Scientist: The target is a DUF3168 domain-containing protein: MQNAKDTFYTTLRDRLAAVNPARTIVVRGVTRPAVLVEENELPSDAVPVDAFRLRWVGLKADPNGAQPLVTMSCEIRYATDGNSGNGGMDRGRLLAGMDAELASAVSEHPRSAVKMSYSAAPPVAMGTNVFWGDVAFSAAATTGERLERVATVEVFCYQEAGEL

The starting design is a 90-residue minibinder: MKKSEVSKLFISGLKILVEKFENDPDEGIVAFEKFIIKFPKLHKYFSKEDAEFFELLMKAYSKYTQSGDKEEFVKEIISLIKEYIEEKER

Structure prediction before any mutation:
Amino acid sequence: MQNAKDTFYTTLRDRLAAVNPARTIVVRGVTRPAVLVEENELPSDAVPVDAFRLRWVGLKADPNGAQPLVTMSCEIRYATDGNSGNGGMDRGRLLAGMDAELASAVSEHPRSAVKMSYSAAPPVAMGTNVFWGDVAFSAAATTGERLERVATVEVFCYQEAGEL
Amino acid sequence: MKKSEVSKLFISGLKILVEKFENDPDEGIVAFEKFIIKFPKLHKYFSKEDAEFFELLMKAYSKYTQSGDKEEFVKEIISLIKEYIEEKER
């Protein structure tokens, strides 16, 4: 199922980068879109501010039918400290901006992508797609001066023969 | 929820999809995309026949997203759905 997770991440990252090309982060000296997968990145002693951080928190397989239908839950965490010149008083507006970017990327048609096998270089198309539902937004939470949100997307695909 | 109730919801949704596709291919595609995100949570309550048919629809959709051939997809999906509804209502 790692190929499905990587396919969704790559699609969401590229869509978010198109929505707001200026939202970037520097990782190990490289500037890239501010979209991270927790399991793939360094242990986070500090949550990146103004970045979307993905975490895969659940997987269910339903064997009904010819191929199992797999549902995966993706949590997407993000935060803002506000602008320094405004003492952080614009945090609600900045978080709402990130909400709008994420909603736009998730709802962009098609709500699917061709599942890619990353065991090849370059990656090759597999026989099925990855698709996903609407984004669900939790209530914002405060931690000191930081305003945070967790959004959730349900991601679905069929498990192909021999796929782990 | 009972499998008979899920089957009725599924068939009802399929009938609406055919109407949307026949009215406007683009409207049909949008409706189809909303339809497929609705049913994964109900998939465990599908009969094996309904589950296999849903999978067949998803394969047709996957082919469309790879080829970009909207006209072939719309023709195929209408034909598949109409045939299935006819079979289920005999």

How does it sit?

Colleague: Its second helix lies against the target's H109, G133, F156, L69 and D62. Its third meets the target loop from N64 to Q67, along with Y158, F131, N129 and V114. All structures and binding effects here are computed, not measured.

Scientist: The first edit is H to E at position 43. The histidine hydrogen-bonds to target D62 and touches N64 and L69. Say whether that raises predicted binding.

Colleague: It doesn't; it lowers it. Glutamate keeps a backbone bond to target N64 and the L69 contact, but puts a negative charge beside D62, probably trading a hydrogen bond for repulsion. The starting design remains the current lead.

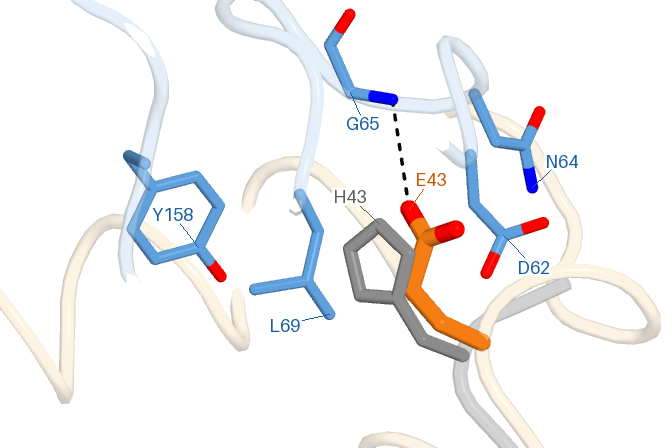
H to E at position 43, with the old side chain gray, the new one orange, and target residues including D62, N64 and L69 blue. These views use one predicted model apiece and draw its polar contacts as dashes; the text goes by what most predictions agree on, which may be fewer bonds.

Scientist: Binder P40, in the second helix, rests against target F156. Would P to F at position 40 hurt how the binder sticks?

Colleague: No, it's predicted to help, and this becomes the current lead. The ring reaches target L69 and F131 as well as F156. Covering that hydrophobic patch may help, as may removing a proline from a helix.

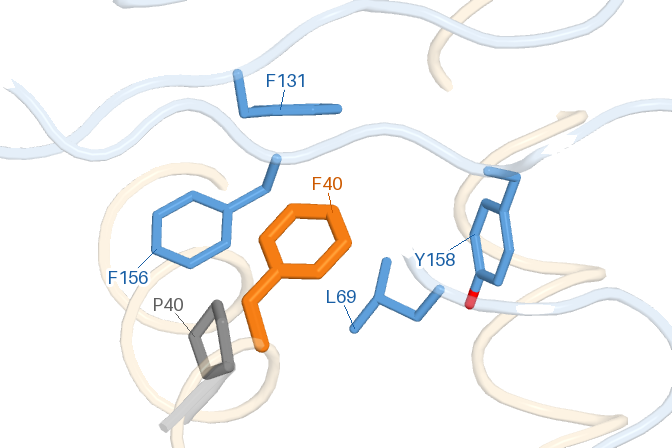
P to F at position 40, with target L69, F131, F156 and Y158.

Scientist: Take F to I at position 46, F to Y at 54 and M to L at 58. Binder F46 bonds through its backbone to target N64, F54 grazes target Y158, and M58 contacts target F131 and Y158. Is predicted binding up, down or flat?

Colleague: Down. Those contacts survive, and the tyrosine sits more firmly against target Y158, so the contacts don't explain the loss.

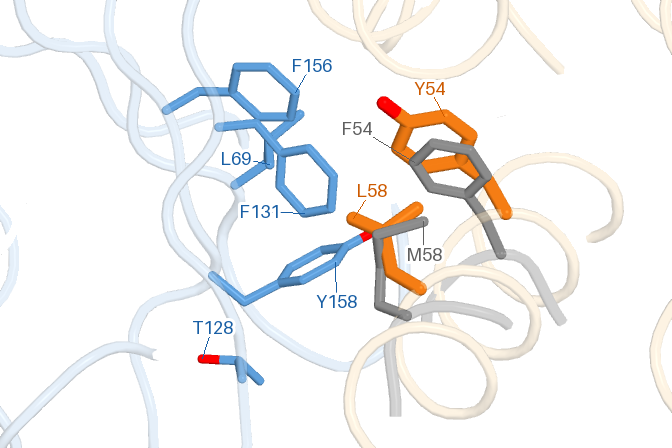
M to L at position 58 and F to Y at 54, with target F131, F156 and Y158.

Scientist: Next are E to T at position 33, K to Q at 59 and T to Y at 65. The glutamate hydrogen-bonds to target H109, the lysine skims G127 and T128, and the old threonine bonds to N129. Should these raise binding?

Colleague: No, predicted binding falls sharply. Binder T33 touches target R111, Q59 has no stable partner, and Y65 moves to target P110, A113, V114 and the S112 backbone. Binder Y61 also loses its bond to target S112. The lost hydrogen bonds may matter, but no single edit can be blamed.

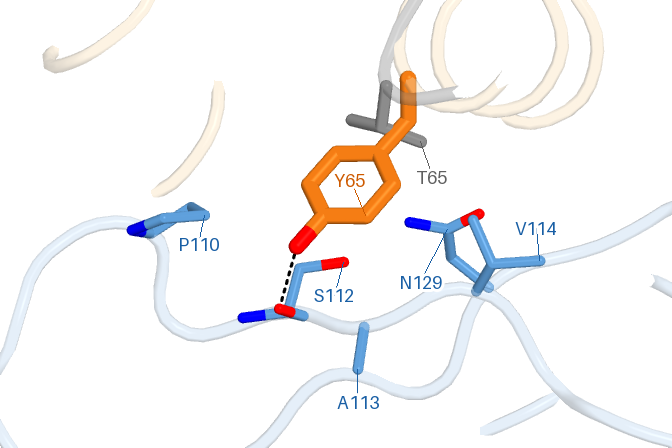
T to Y at position 65, with target P110, S112, V114 and N129.

Scientist: Binder K44 bonds through its backbone to target D62. Would K to H at position 44 hurt?

Colleague: No real effect is predicted, so lysine stays. Histidine makes the same bond, presumably because a main-chain contact depends little on the side chain.

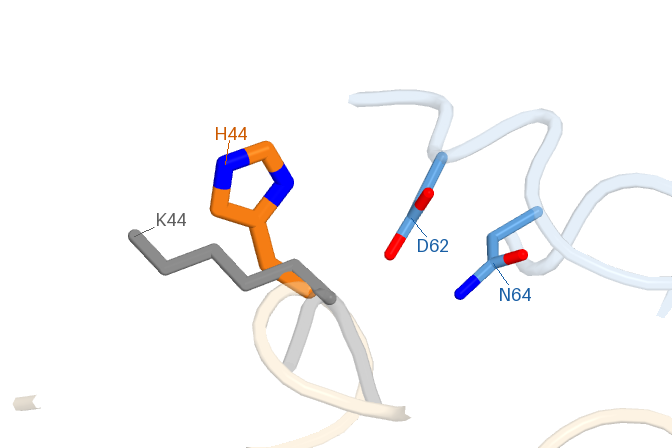
K to H at position 44, with target D62 and N64.

Scientist: Binder T65 hydrogen-bonds to target N129. Up, down or flat for T to S at position 65?

Colleague: Up, in the prediction, and serine joins F40 in the current lead. Its hydroxyl keeps the same bond, so the contacts show no cause. Possibly the helix accommodates unbranched serine more easily than threonine.

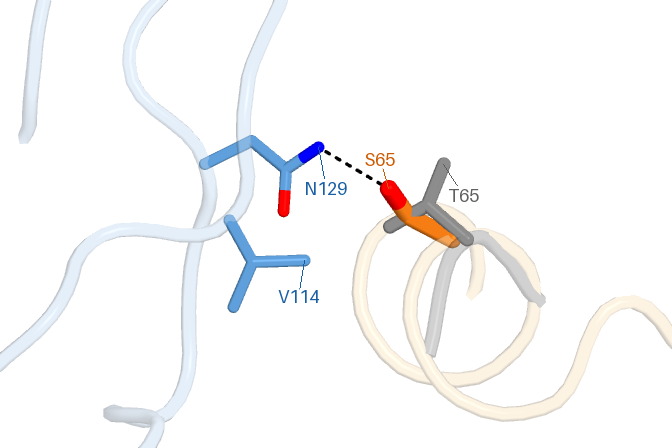
T to S at position 65, with target V114 and N129.

Scientist: Consider E to Q at position 33, K to Y at 48 and S to A at 62. The glutamate bonds to target H109 and touches P110, the lysine brushes N64 and G65, and the serine touches T128 and bonds to N129. Say whether predicted binding rises.

Colleague: It doesn't; it's flat, and none is kept. Glutamine still bonds to target H109, tyrosine leans on G65, and alanine touches T128 without bonding to N129. That bond looks dispensable, unless the other edits compensate.

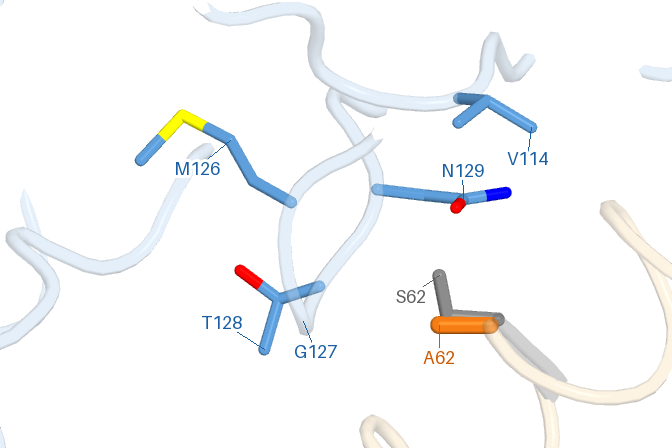
S to A at position 62, with target T128 and N129.

Scientist: Would I to V at position 36, F to A at 40 and A to S at 51 hurt? The isoleucine touches target F131, the phenylalanine spans L69, F131, F156 and Y158, and the old alanine meets N64.

Colleague: No, little change is expected, and the current lead stands. Valine keeps target F131, alanine retains only F156, and serine adds hydrogen bonds to N64. Those bonds may offset the missing ring, or much of the earlier gain at position 40 may have come from removing proline.

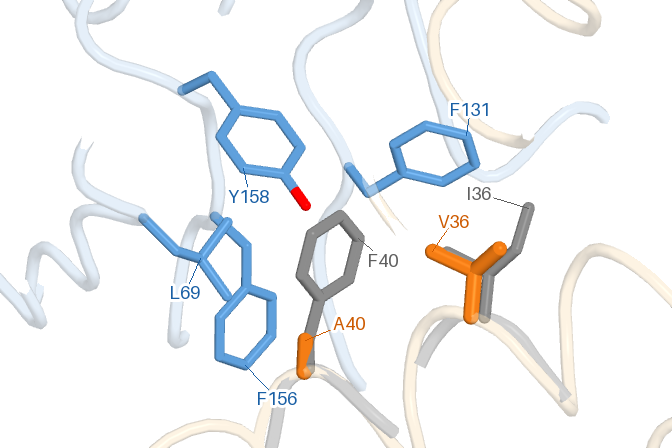
F to A at position 40 and I to V at 36, with target L69, F131, F156 and Y158.

Scientist: Now E to D at position 52, F to L at 54 and K to R at 59. The old residues only graze the target: glutamate at A66, phenylalanine at Y158, and lysine at Q67, G127 and T128. Up, down or flat?

Colleague: Up, by the prediction, so all three enter the current lead. Aspartate bonds to the target's A66 backbone, while leucine still hardly reaches Y158. Arginine bonds to target Q67 and the G127 backbone, lies against T128 and forms a salt bridge with E160. Its broad, charged tip can engage several partners at once, a plausible contribution, though the edits aren't tested separately.

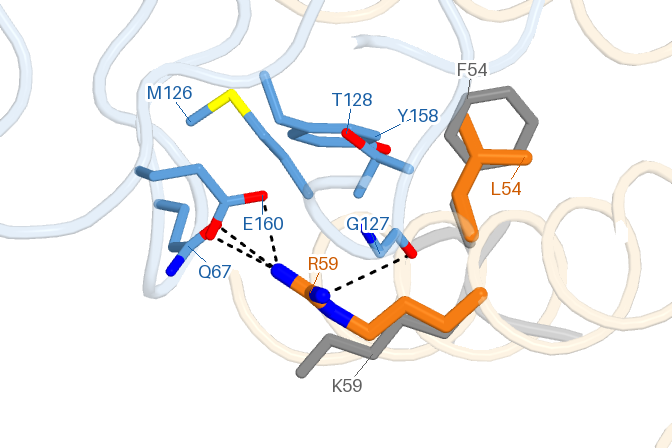
K to R at position 59 and F to L at 54, with target Q67, G127, Y158 and E160.

Scientist: Binder K41 lies against target F156. Does K to R at position 41 raise predicted binding?

Colleague: It doesn't; the result is flat, and lysine stays. Arginine keeps that contact and adds a salt bridge to target E154. The cost of pulling water from both charges may cancel the attraction.

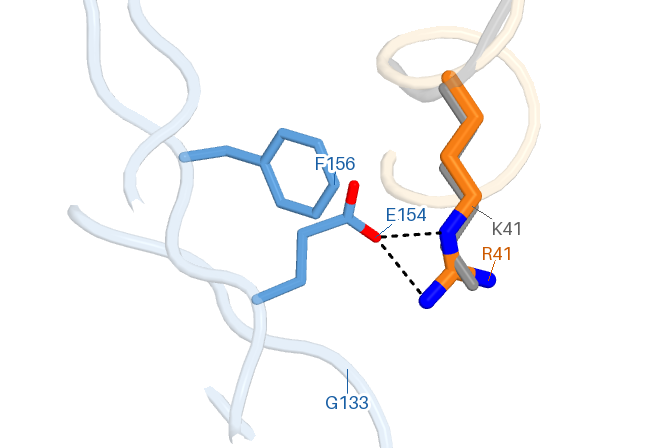
K to R at position 41, with target E154 and F156.

Scientist: Binder S62 now touches target T128 and hydrogen-bonds to its backbone and to N129. Would S to N at position 62 hurt?

Colleague: No, it's predicted to make little difference, so serine remains. Asparagine keeps those bonds and adds one to the target's M126 backbone, but binder R59 loses its salt bridge. That may be an even trade.

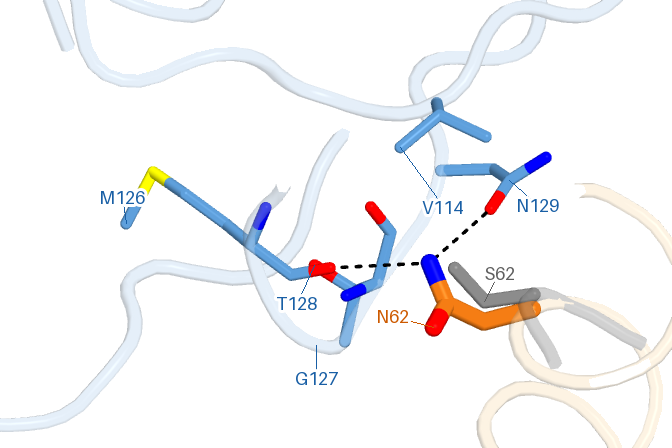
S to N at position 62, with target M126, T128 and N129.

Scientist: From that same serine, bonded to target T128 and N129, is S to H at position 62 up, down or flat?

Colleague: Flat, as modelled, and it isn't kept. Histidine bonds to target N129 and the M126 backbone and rests along G127 and T128. The site seems to have room for a larger polar residue without rewarding it.

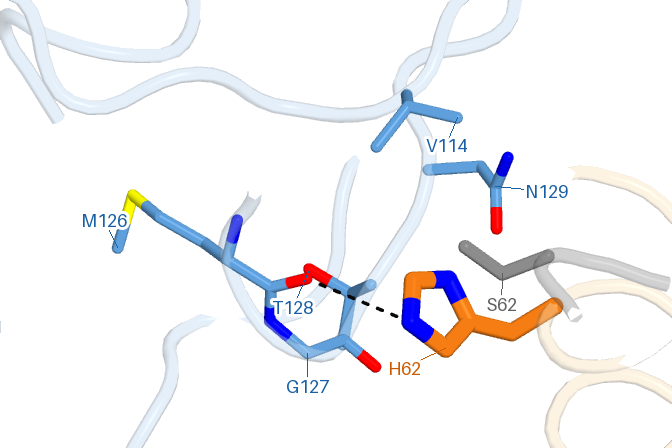
S to H at position 62, with target M126, G127, T128 and N129.

Scientist: Try F to K at position 46, K to E at 48 and S to Q at 62. The phenylalanine's backbone bonds to target N64, the old lysine skims N64 through A66, and the serine bonds to T128 and N129. Say whether predicted binding rises.

Colleague: It doesn't; it drops. Binder positions 46 and 48 make much the same contacts, while glutamine swaps serine's bonds for one to the target's M126 backbone. Binder H43 loses its bond to target D62, and binder R59 its salt bridge. These losses may add up, but can't be traced to one edit.

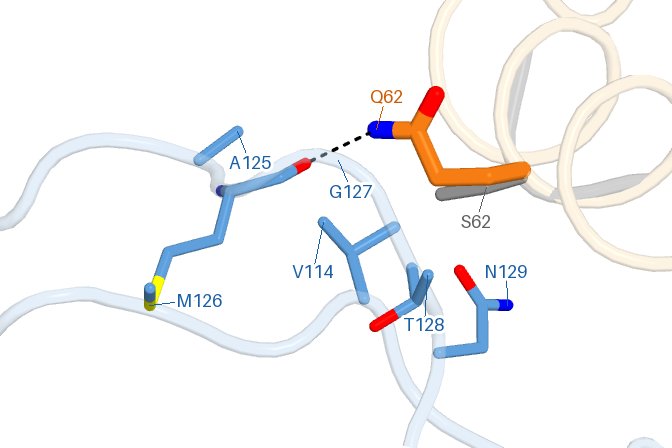
S to Q at position 62, with target M126, T128 and N129.

Scientist: Would F to V at position 46 hurt, given that residue's backbone bond to target N64?

Colleague: No real effect is expected, and the current lead is unchanged. Valine preserves the bond, suggesting the interface doesn't need a ring at this loop position.

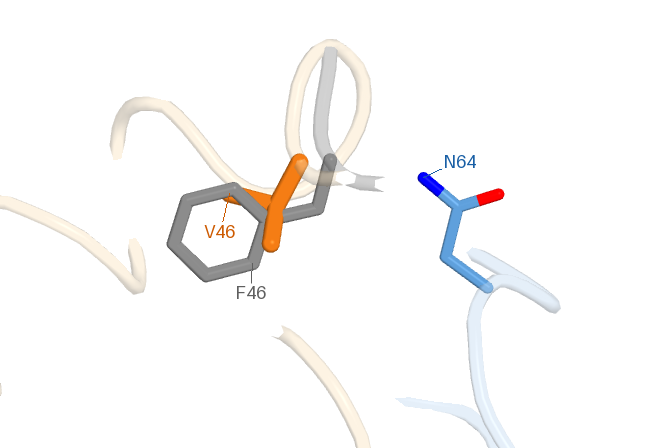
F to V at position 46, with target N64.

Scientist: Binder S65 bonds to target N129. Up, down or flat for S to R at position 65?

Colleague: The prediction is flat, so serine stays. Arginine instead touches target P110 and bonds to S112, while binder E33 lets go of target H109 and binder R59 loses its salt bridge. Gains and losses probably balance.

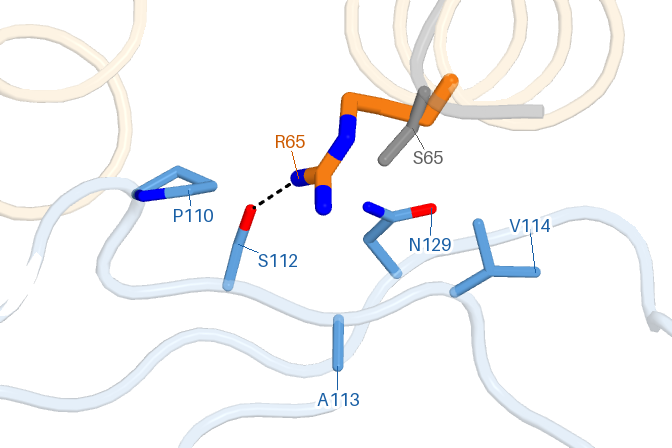
S to R at position 65, with target P110, S112 and N129.

Scientist: Binder E55 touches target Q67 and Y158, bonding to the latter through its own backbone. Does E to Q at position 55 raise predicted binding?

Colleague: No, it's about level, and glutamate remains. Glutamine keeps those contacts and adds a bond to target Q67, while binder H43 and K44 lose backbone bonds to target N64. The negative charge seems unnecessary here.

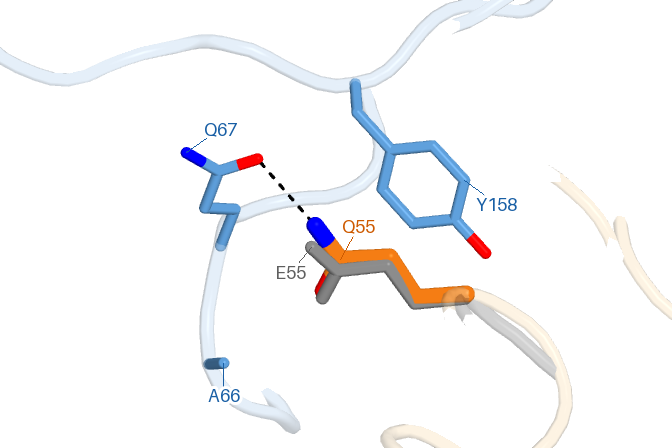
E to Q at position 55, with target A66, Q67 and Y158.

Scientist: Would S to P at position 62 hurt? It replaces the serine bonded to target N129 and the T128 backbone.

Colleague: Yes, it's predicted to hurt. Proline touches target G127 and T128 but makes neither bond. Since the design with alanine there held level without those bonds, disruption of the helix is the likelier cause.

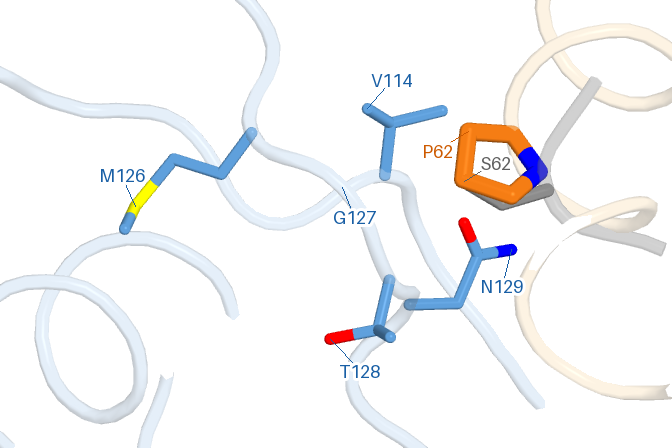
S to P at position 62, with target G127, T128 and N129.

Scientist: Which design comes out best overall?

Colleague: The one carrying P to F at position 40, E to D at 52, F to L at 54, K to R at 59 and T to S at 65. It is predicted to bind far better than the start, with a confidently modelled interface.

Its sequence is: MKKSEVSKLFISGLKILVEKFENDPDEGIVAFEKFIIKFFKLHKYFSKEDADFLELLMRAYSKYSQSGDKEEFVKEIISLIKEYIEEKER

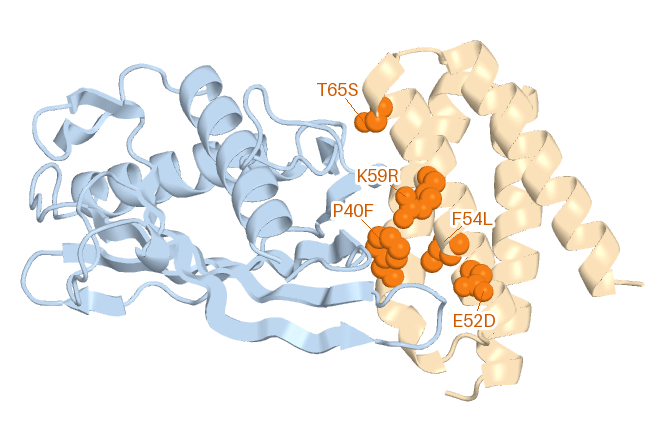
The whole final complex, with the target pale blue, the binder pale orange and side chains that differ from the start as orange spheres.

Scientist: What does this target want from a binder?

Colleague: The predictions favor a hydrophobic center with polar edges. Binder I36, I37, F40, M58 and Y61 cover the patch around target F131, F156 and Y158. Phenylalanine beats proline at position 40, although alanine is tolerated alongside other edits.

At one edge, they favor binder H43 bonding to target D62, and main-chain bonds to target N64. Binder D52 and R59 reach the target's loops and are favored as a set with L54. At the other edge, binder E33 bonds to target H109, and serines at binder 62 and 65 suffice for target N129; larger polar residues there bring no predicted gain.

The predictions argue against an acid at binder 43 and proline at 40 or 62, and strongly against combining binder T33, Q59 and Y65. An added hydrogen bond or salt bridge often leaves predicted binding flat, so weigh each new contact against what it displaces.